# Reviewing a minibinder against the putative monooxygenase YcnE

The starting design is a 90-residue minibinder that lays two helices against the putative monooxygenase YcnE from Trichococcus. All structures and binding effects described here are predicted by computer, and none is an experimental result.

Target sequence: MIVINAEFNIMPEQKQQFLNEISELIQASKQEEGCLSYQLYEAITDENNFVMVEKWENPQAIELHNATSHLQNFAKKVPDYSRDAPKITVSFVKE

Starting design: DDEEEESKSFKIRFIIFFMYIFILLGAALNEDEDASKERARKLKPWLASYKKQFAAIVQEFDDEENEEFVDYMMEQFEKLEEKIEEALNQ

A model of the two together, with the target as the first chain:
Amino acid sequence: MIVINAEFNIMPEQKQQFLNEISELIQASKQEEGCLSYQLYEAITDENNFVMVEKWENPQAIELHNATSHLQNFAKKVPDYSRDAPKITVSFVKE
Amino acid sequence: DDEEEESKSFKIRFIIFFMYIFILLGAALNEDEDASKERARKLKPWLASYKKQFAAIVQEFDDEENEEFVDYMMEQFEKLEEKIEEALNQ
């Protein structure tokens, strides 16, 4: 199992549009084969900090996810919403 | 328990990390609108930060098996840097 954390620090004035658009990404991504989990979390003490926690069955599922229009359409807008470079962490979970 | 699985999972983790970075940067620079200059201004320091992280990872592994991959990645960073500079000078 592969776990991906993508951390975002969102500009306050862009937060509502970010949430609307990322909700569409989440809904579409959950339907992909090999997507085990795709969830956004907000920091309680800093309402502009978010982490997307993704769980994928294998690397091929991630490769297909990266080619989808719903991911690419969201990704091109990230500079419009994010204050800082997103922090991306990839972890393998042994089962 | 397969010890060789750890070596493979490390390489795949490394590849996946940089695929996400290049999708983010490439998708943002592939727009045909006037917003490209403002995005380029924001992406320049982001690219520098990711490139620094890549260089640190390369130093840690000191592994000749990945030299071809490292060269390929450096070429992709240079291409993105060129696209950013082109957008800034439009």

The binder's first helix crosses the target's sheet, where Ile12, Ile16, Phe17 and Tyr20 meet a largely hydrophobic surface that includes target Ile4, Ile88, Val90 and Phe92. It continues toward the target helix bearing Lys76 and Pro79. From the binder's second helix, Trp46 and Tyr50 cover the adjoining target loop around Ala85 and Pro86.

## 1. Leu24 to Met

Swapping binder Leu24 to Met comes out ahead in the prediction. Both side chains rest against target Val78 and Pro86, so no new partner explains the gain; flexible, unbranched methionine may simply fit better. Met24 is carried forward.

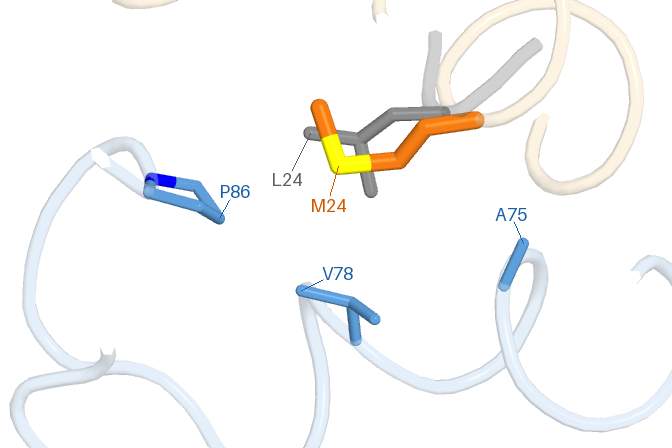
Leu24 to Met beside target Ala75, Val78 and Pro86, with the old side chain gray, the new one orange and target residues blue. Here and below, any dashes link polar atoms that lie close in one sampled model; the discussion ignores those that don't recur across predictions.

## 2. Asp2 to Lys, Phe17 to Asn

With binder Asp2 to Lys and Phe17 to Asn, the prediction is about level with the best design so far, which stays. Position 2 makes no lasting target contact either way. Asn17 keeps the ring's contact with target Ile88 and adds a hydrogen bond to its backbone, perhaps offsetting the lost hydrophobic surface.

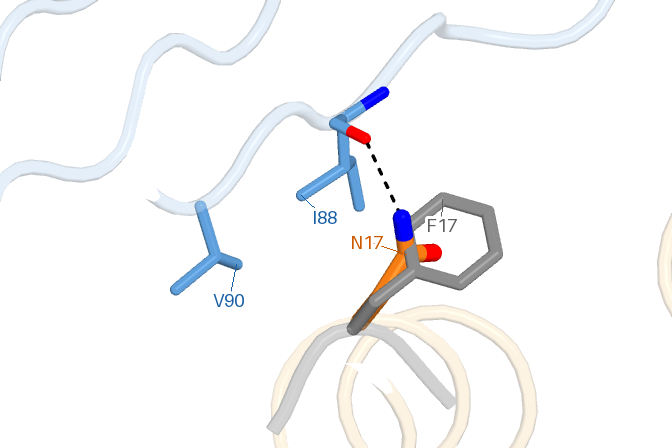
Phe17 to Asn, with target Ile88 and Val90.

## 3. Ser9 to Arg, Arg13 to Ala, Arg39 to Lys

Binder Ser9 to Arg, Arg13 to Ala and Arg39 to Lys together score much like the best design so far and are not kept. On the binder, Arg9 reaches target Phe92 as Ala13 lets go of it. Lys39 loses arginine's salt bridge to target Asp80, and binder Glu31 loses its own to target Lys76, suggesting that these charge pairs are dispensable.

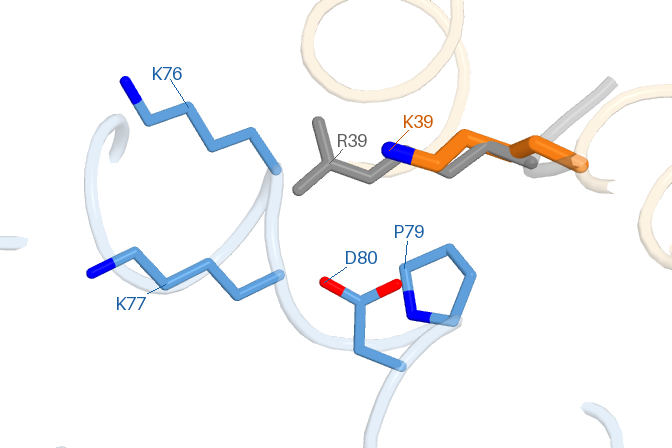
Arg39 to Lys, with target Lys76, Lys77, Pro79 and Asp80.

## 4. Arg13 to Ala

Alone, binder Arg13 to Ala is expected to make little difference and is set aside. Alanine still touches target Val90 and Phe92, so the long charged chain appears unnecessary.

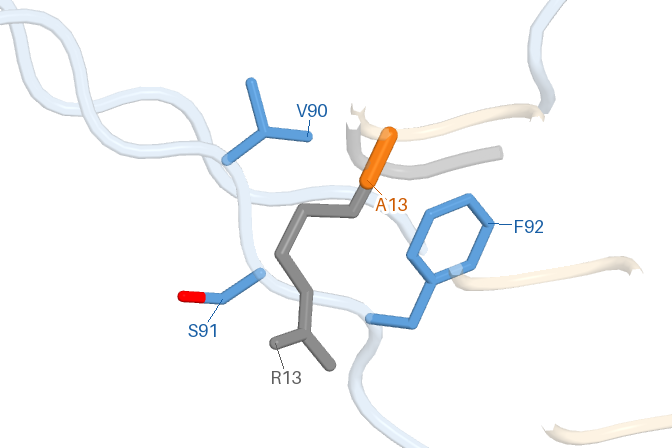
Arg13 to Ala, with target Val90, Ser91 and Phe92.

## 5. Ile12 to Phe, Met19 to Asn

Binder Ile12 to Phe and Met19 to Asn roughly tie with the best design so far and are dropped. The new ring touches target Pro59 as well as Phe92, while Asn19 leaves target Glu63 and only grazes target Asn66. The effects may cancel, or both may be small.

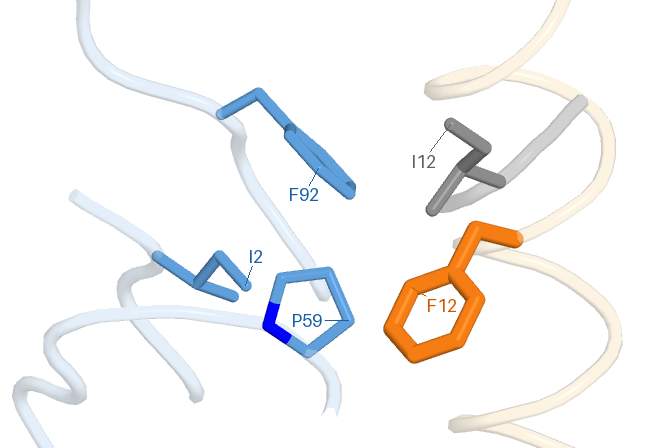
Ile12 to Phe, with target Ile2, Pro59 and Phe92.

## 6. Ser9 to Arg

Binder Ser9 to Arg by itself leaves the prediction about where it was and is not adopted. Arginine lies against target Phe92, which serine only brushes, but this peripheral contact seems to add little.

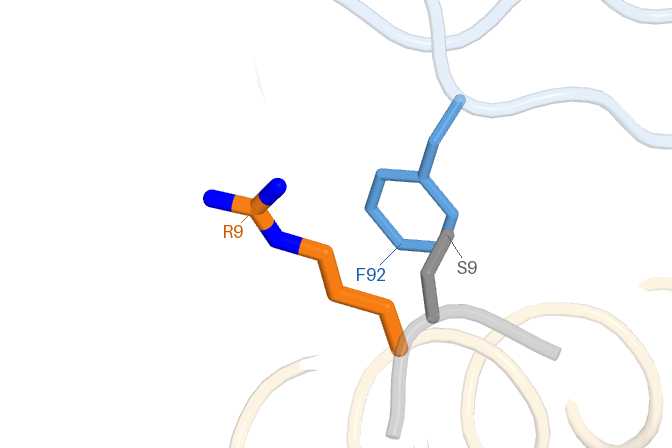
Ser9 to Arg, with target Phe92.

## 7. Ala27 to Met, Arg39 to Tyr

The variant with binder Ala27 to Met and Arg39 to Tyr is inferior by the score and is discarded. Met27 adds target Gln72 to its contact with Lys76. Tyr39 replaces the salt bridge to target Asp80 with a hydrogen bond and loses the bond to the target Lys76 backbone. Binder Ala28 and Glu31 also stop pressing against that lysine, so the added bulk may disturb the local fit.

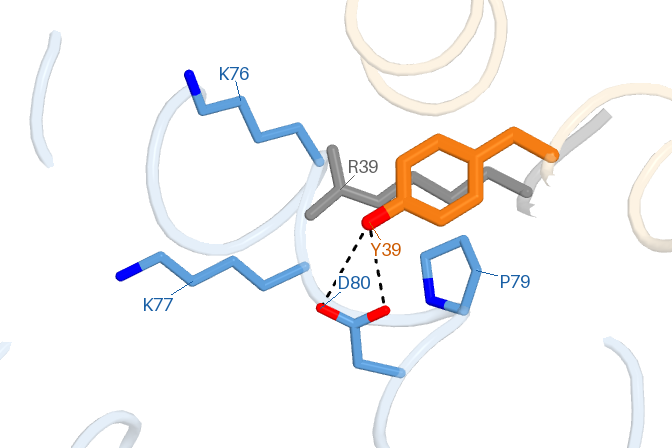
Arg39 to Tyr, with target Lys76, Lys77, Pro79 and Asp80.

## 8. Met24 to Trp, Ala28 to Tyr, Trp46 to Leu

Binder Met24 to Trp, Ala28 to Tyr and Trp46 to Leu come out far behind in the prediction, and the binder can no longer be placed reliably. The rejected variant puts two large rings beside the target helix while removing the indole that spans target Val78, Pro79, Ser82 and Asp84 through Pro86. Crowding, lost coverage or both could be responsible.

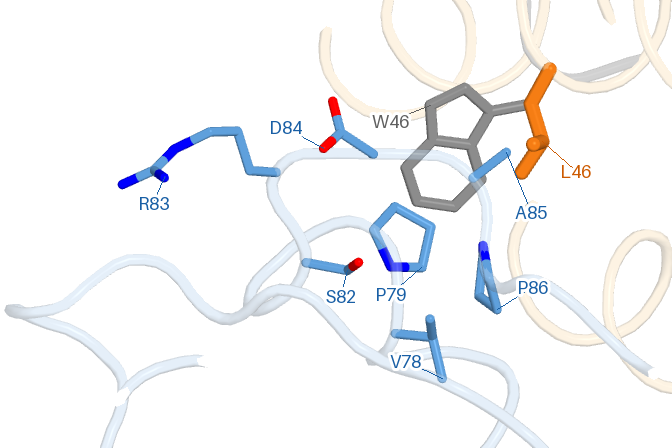
Trp46 to Leu, with the variant laid onto the earlier pose beside target Val78, Pro79 and Ser82 through Pro86.

## 9. Arg13 to Ala, Tyr20 to Ile

Pairing binder Arg13 to Ala with Tyr20 to Ile brings no clear predicted change, and neither is retained. Ala13 keeps target Val90 and Phe92. Ile20 gives up tyrosine's hydrogen bond to target Glu54 and its contacts with target Ile62, His65 and Asn66, settling on target Ile4 and Ile88. A compact hydrophobic group apparently suffices.

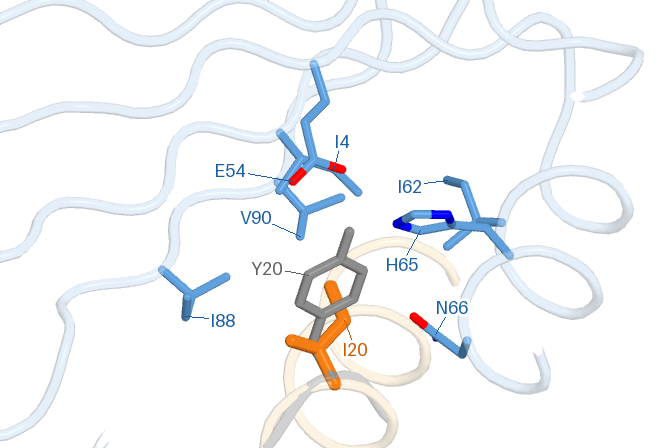
Tyr20 to Ile, with target residues including Ile4, Glu54, Ile62 and Ile88.

## 10. Arg39 to Lys, Trp46 to Ile

Binder Arg39 to Lys with Trp46 to Ile is expected to hurt badly, leaving no dependable binding arrangement, and is rejected. Lys39 is tolerated in variant 3, so suspicion falls on position 46. Isoleucine is probably too small to cover the target loop as the broad indole does.

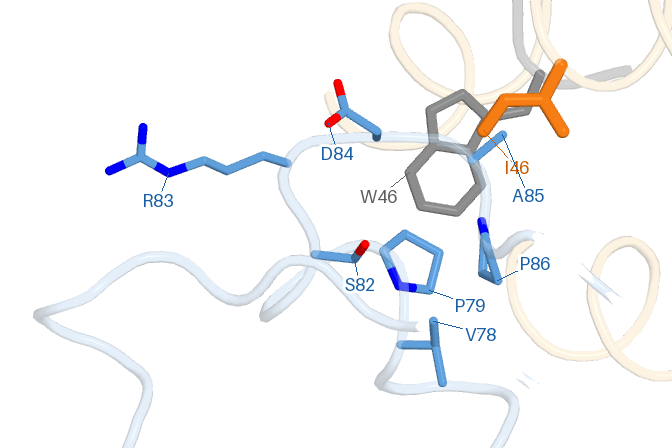
Trp46 to Ile, with target Val78, Pro79 and Ser82 through Pro86.

## 11. Ser9 to Arg, Tyr20 to Ile, Ala27 to Leu

Combining binder Ser9 to Arg, Tyr20 to Ile and Ala27 to Leu is superior by the score, and all three are carried forward. Arg9 meets target Phe92 despite the like charge of target Lys94 nearby, and Ile20 sits on target Ile4 and Ile88. Leu27 extends to target Gln72 while keeping Lys76, and binder Met24 gains target Ala75.

The first two swaps look neutral in earlier variants, which hints at Leu27 without isolating it. Met27 reaches the same partners in variant 7, so those contacts alone do not guarantee a gain.

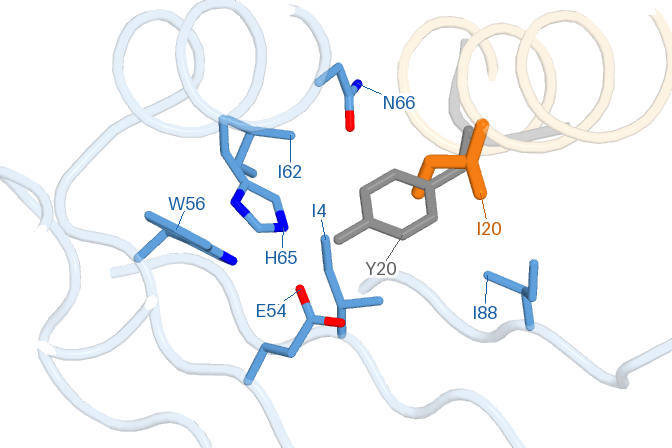
Tyr20 to Ile, with target residues including Ile4, Glu54, Trp56 and Ile88.

## 12. Arg9 to Met, Ile16 to Glu, Leu43 to Gly

Binder Arg9 to Met, Ile16 to Glu and Leu43 to Gly fall behind in the prediction and are not kept. The binder shifts, with Met9 leaving target Phe92, Gly43 leaving target Pro79, and Glu16 losing target Ile62 and Val90. A carboxylate suits that greasy patch poorly and glycine can weaken a helix, though their costs cannot be separated.

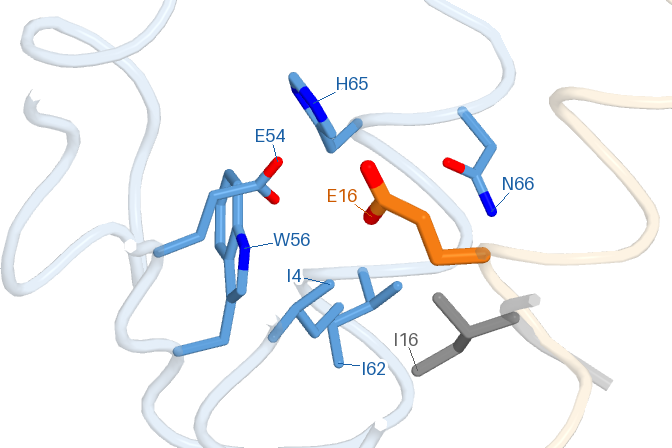
Ile16 to Glu, with the old binder laid onto the new pose near target Ile4, Glu54, Trp56, Ile62, His65 and Asn66.

## 13. Phe17 to Asn, Glu31 to Ala

Binder Phe17 to Asn and Glu31 to Ala are together expected to help, and both enter the best design so far. Asn17 again bonds to the backbone of target Ile88, while Ala31 touches target Lys76 without the former salt bridge. Since Asn17 brings no evident gain in variant 2, the benefit may come from helix-friendly alanine, the pairing or the changed surroundings.

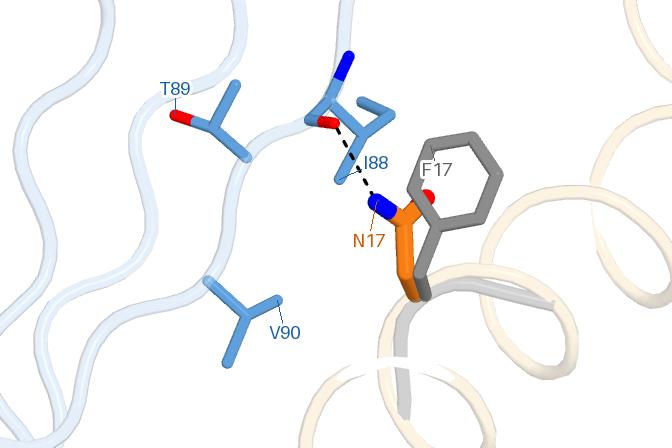
Phe17 to Asn, with target Ile88, Thr89 and Val90.

## 14. Leu29 to Phe

Swapping binder Leu29 to Phe is about neutral by the score, so leucine stays. Neither side chain engages the target, and the small contact changes elsewhere bring no net benefit.

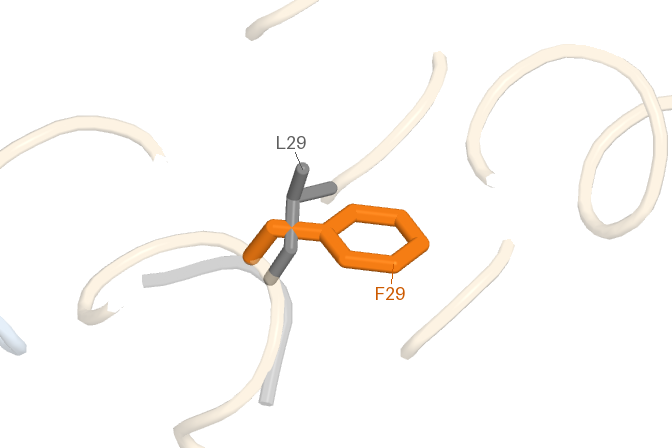
Leu29 to Phe, with no target residue close enough to be drawn.

## 15. Ile21 to Trp

Binder Ile21 to Trp is expected to hurt and is dropped. Isoleucine only skims target Ile88, whereas tryptophan reaches target Leu71 and Ala75. However, binder Asn17 loses its hold on target Ile88, and binder Ile20 leaves target Ile4. The ring seems to win its contacts by pulling the helix off the sheet.

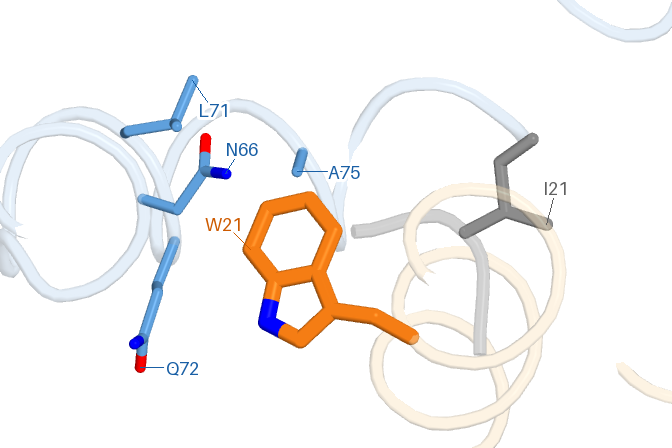
Ile21 to Trp, with the old binder laid onto the new pose near target Asn66, Leu71, Gln72 and Ala75.

## 16. Asn17 to Asp, Ile20 to Met, Leu27 to Ile

The variant with binder Asn17 to Asp, Ile20 to Met and Leu27 to Ile is far inferior by the score and is discarded. Asp17 loses the bond to the target Ile88 backbone, plausibly because it lacks asparagine's hydrogen-bond donor. Met20 loses target Ile4, and Ile27 trades target Gln72 for Ala75. Each swap looks conservative, but together they loosen contacts along the helix.

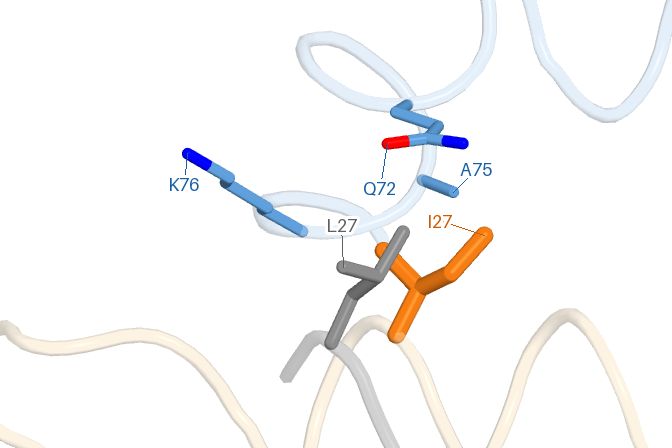
Leu27 to Ile, with target Gln72, Ala75 and Lys76.

## 17. Arg13 to Ala, Ser49 to Val

With binder Arg13 to Ala and Ser49 to Val, the prediction comes out ahead, and both are carried forward. Ala13 keeps target Val90 and Phe92 but releases Ser91, while Val49 makes a glancing new contact with target Ala85. Binder Ile16 gains target Pro59 and binder Tyr50 gains target Pro86. This suggests closer seating, although neither swap is isolated in this background.

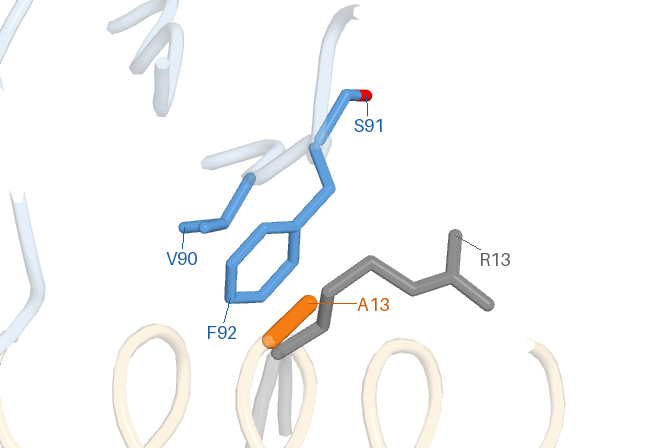
Arg13 to Ala, with target Val90, Ser91 and Phe92.

## 18. Ile16 to Trp, Asn17 to Phe

Binder Ile16 to Trp and Asn17 to Phe land far behind in the prediction and are rejected. Neither ring holds onto the target, forfeiting contacts with its Pro59, Ile62, Ile88 and Val90. Binder Ala13 and Ile20 also lose partners on the sheet. Phenylalanine is accommodated at 17 in earlier designs, so Trp16 or the paired bulk is the likelier obstacle.

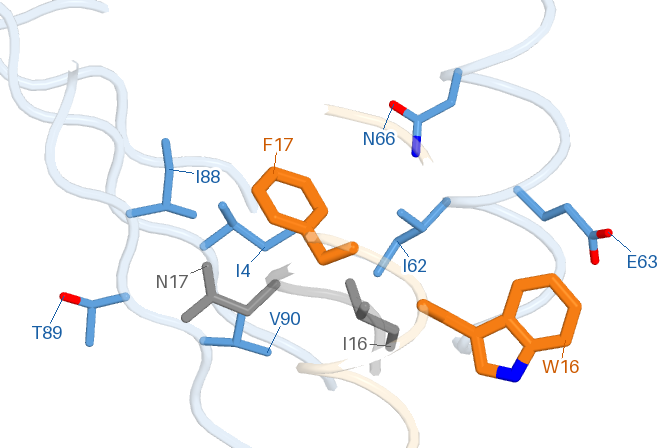
Ile16 to Trp and Asn17 to Phe, with target residues including Ile4, Ile62, Ile88 and Val90.

## 19. Arg39 to Lys, Asn66 to Val

Binder Arg39 to Lys and Asn66 to Val leave the score essentially unchanged and are not adopted. Lys39 again loses the salt bridge to target Asp80 at little apparent cost. Binder position 66, in the third helix, stays clear of the target either way.

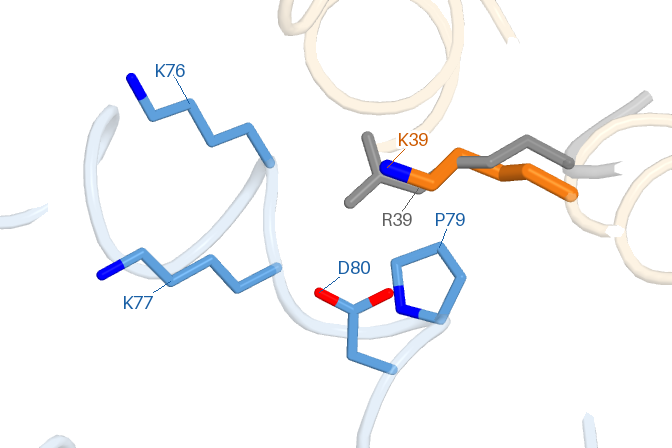
Arg39 to Lys, with target Lys76, Lys77, Pro79 and Asp80.

## The final design and what the target wants

Variant 17 is the best overall, far superior to the start by the score and with a confidently predicted interface. Its new residues are Arg9, Ala13, Asn17, Ile20, Met24, Leu27, Ala31 and Val49.

Final design: DDEEEESKRFKIAFIINFMIIFIMLGLALNADEDASKERARKLKPWLAVYKKQFAAIVQEFDDEENEEFVDYMMEQFEKLEEKIEEALNQ

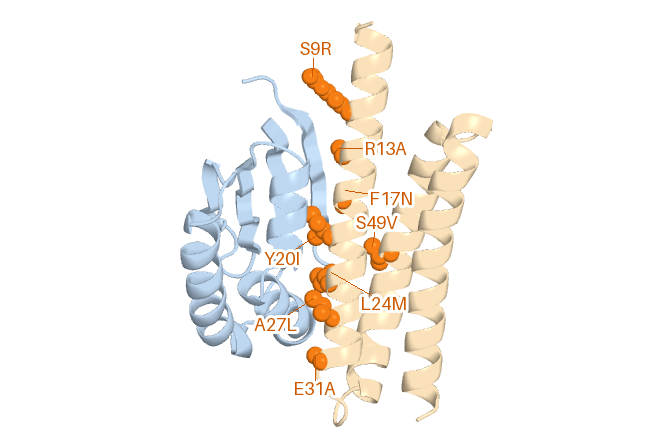
The whole final complex, with the target pale blue, the binder pale orange and side chains that differ from the start as orange spheres.

Over the target's sheet, the predictions favor compact side chains: hydrophobic Ile16 and Ile20, small Ala13, and Asn17 to bond with the backbone of target Ile88. Along the target helix, they favor flexible Met24 and a design with Leu27 and small residues at binder positions 28 and 31.

At the target loop, they favor keeping the broad ring of binder Trp46, since both variants that shrink it lose a reliable placement. Binder Lys42 and Tyr50 bond to the target backbone there, but their importance is untested.

The salt bridges to target Lys76 and Asp80 appear optional. The predictions disfavor tryptophan at binder position 21 and, less certainly because other swaps accompany them, tryptophan at 16, acids at 16 or 17, and large rings at 24 and 28.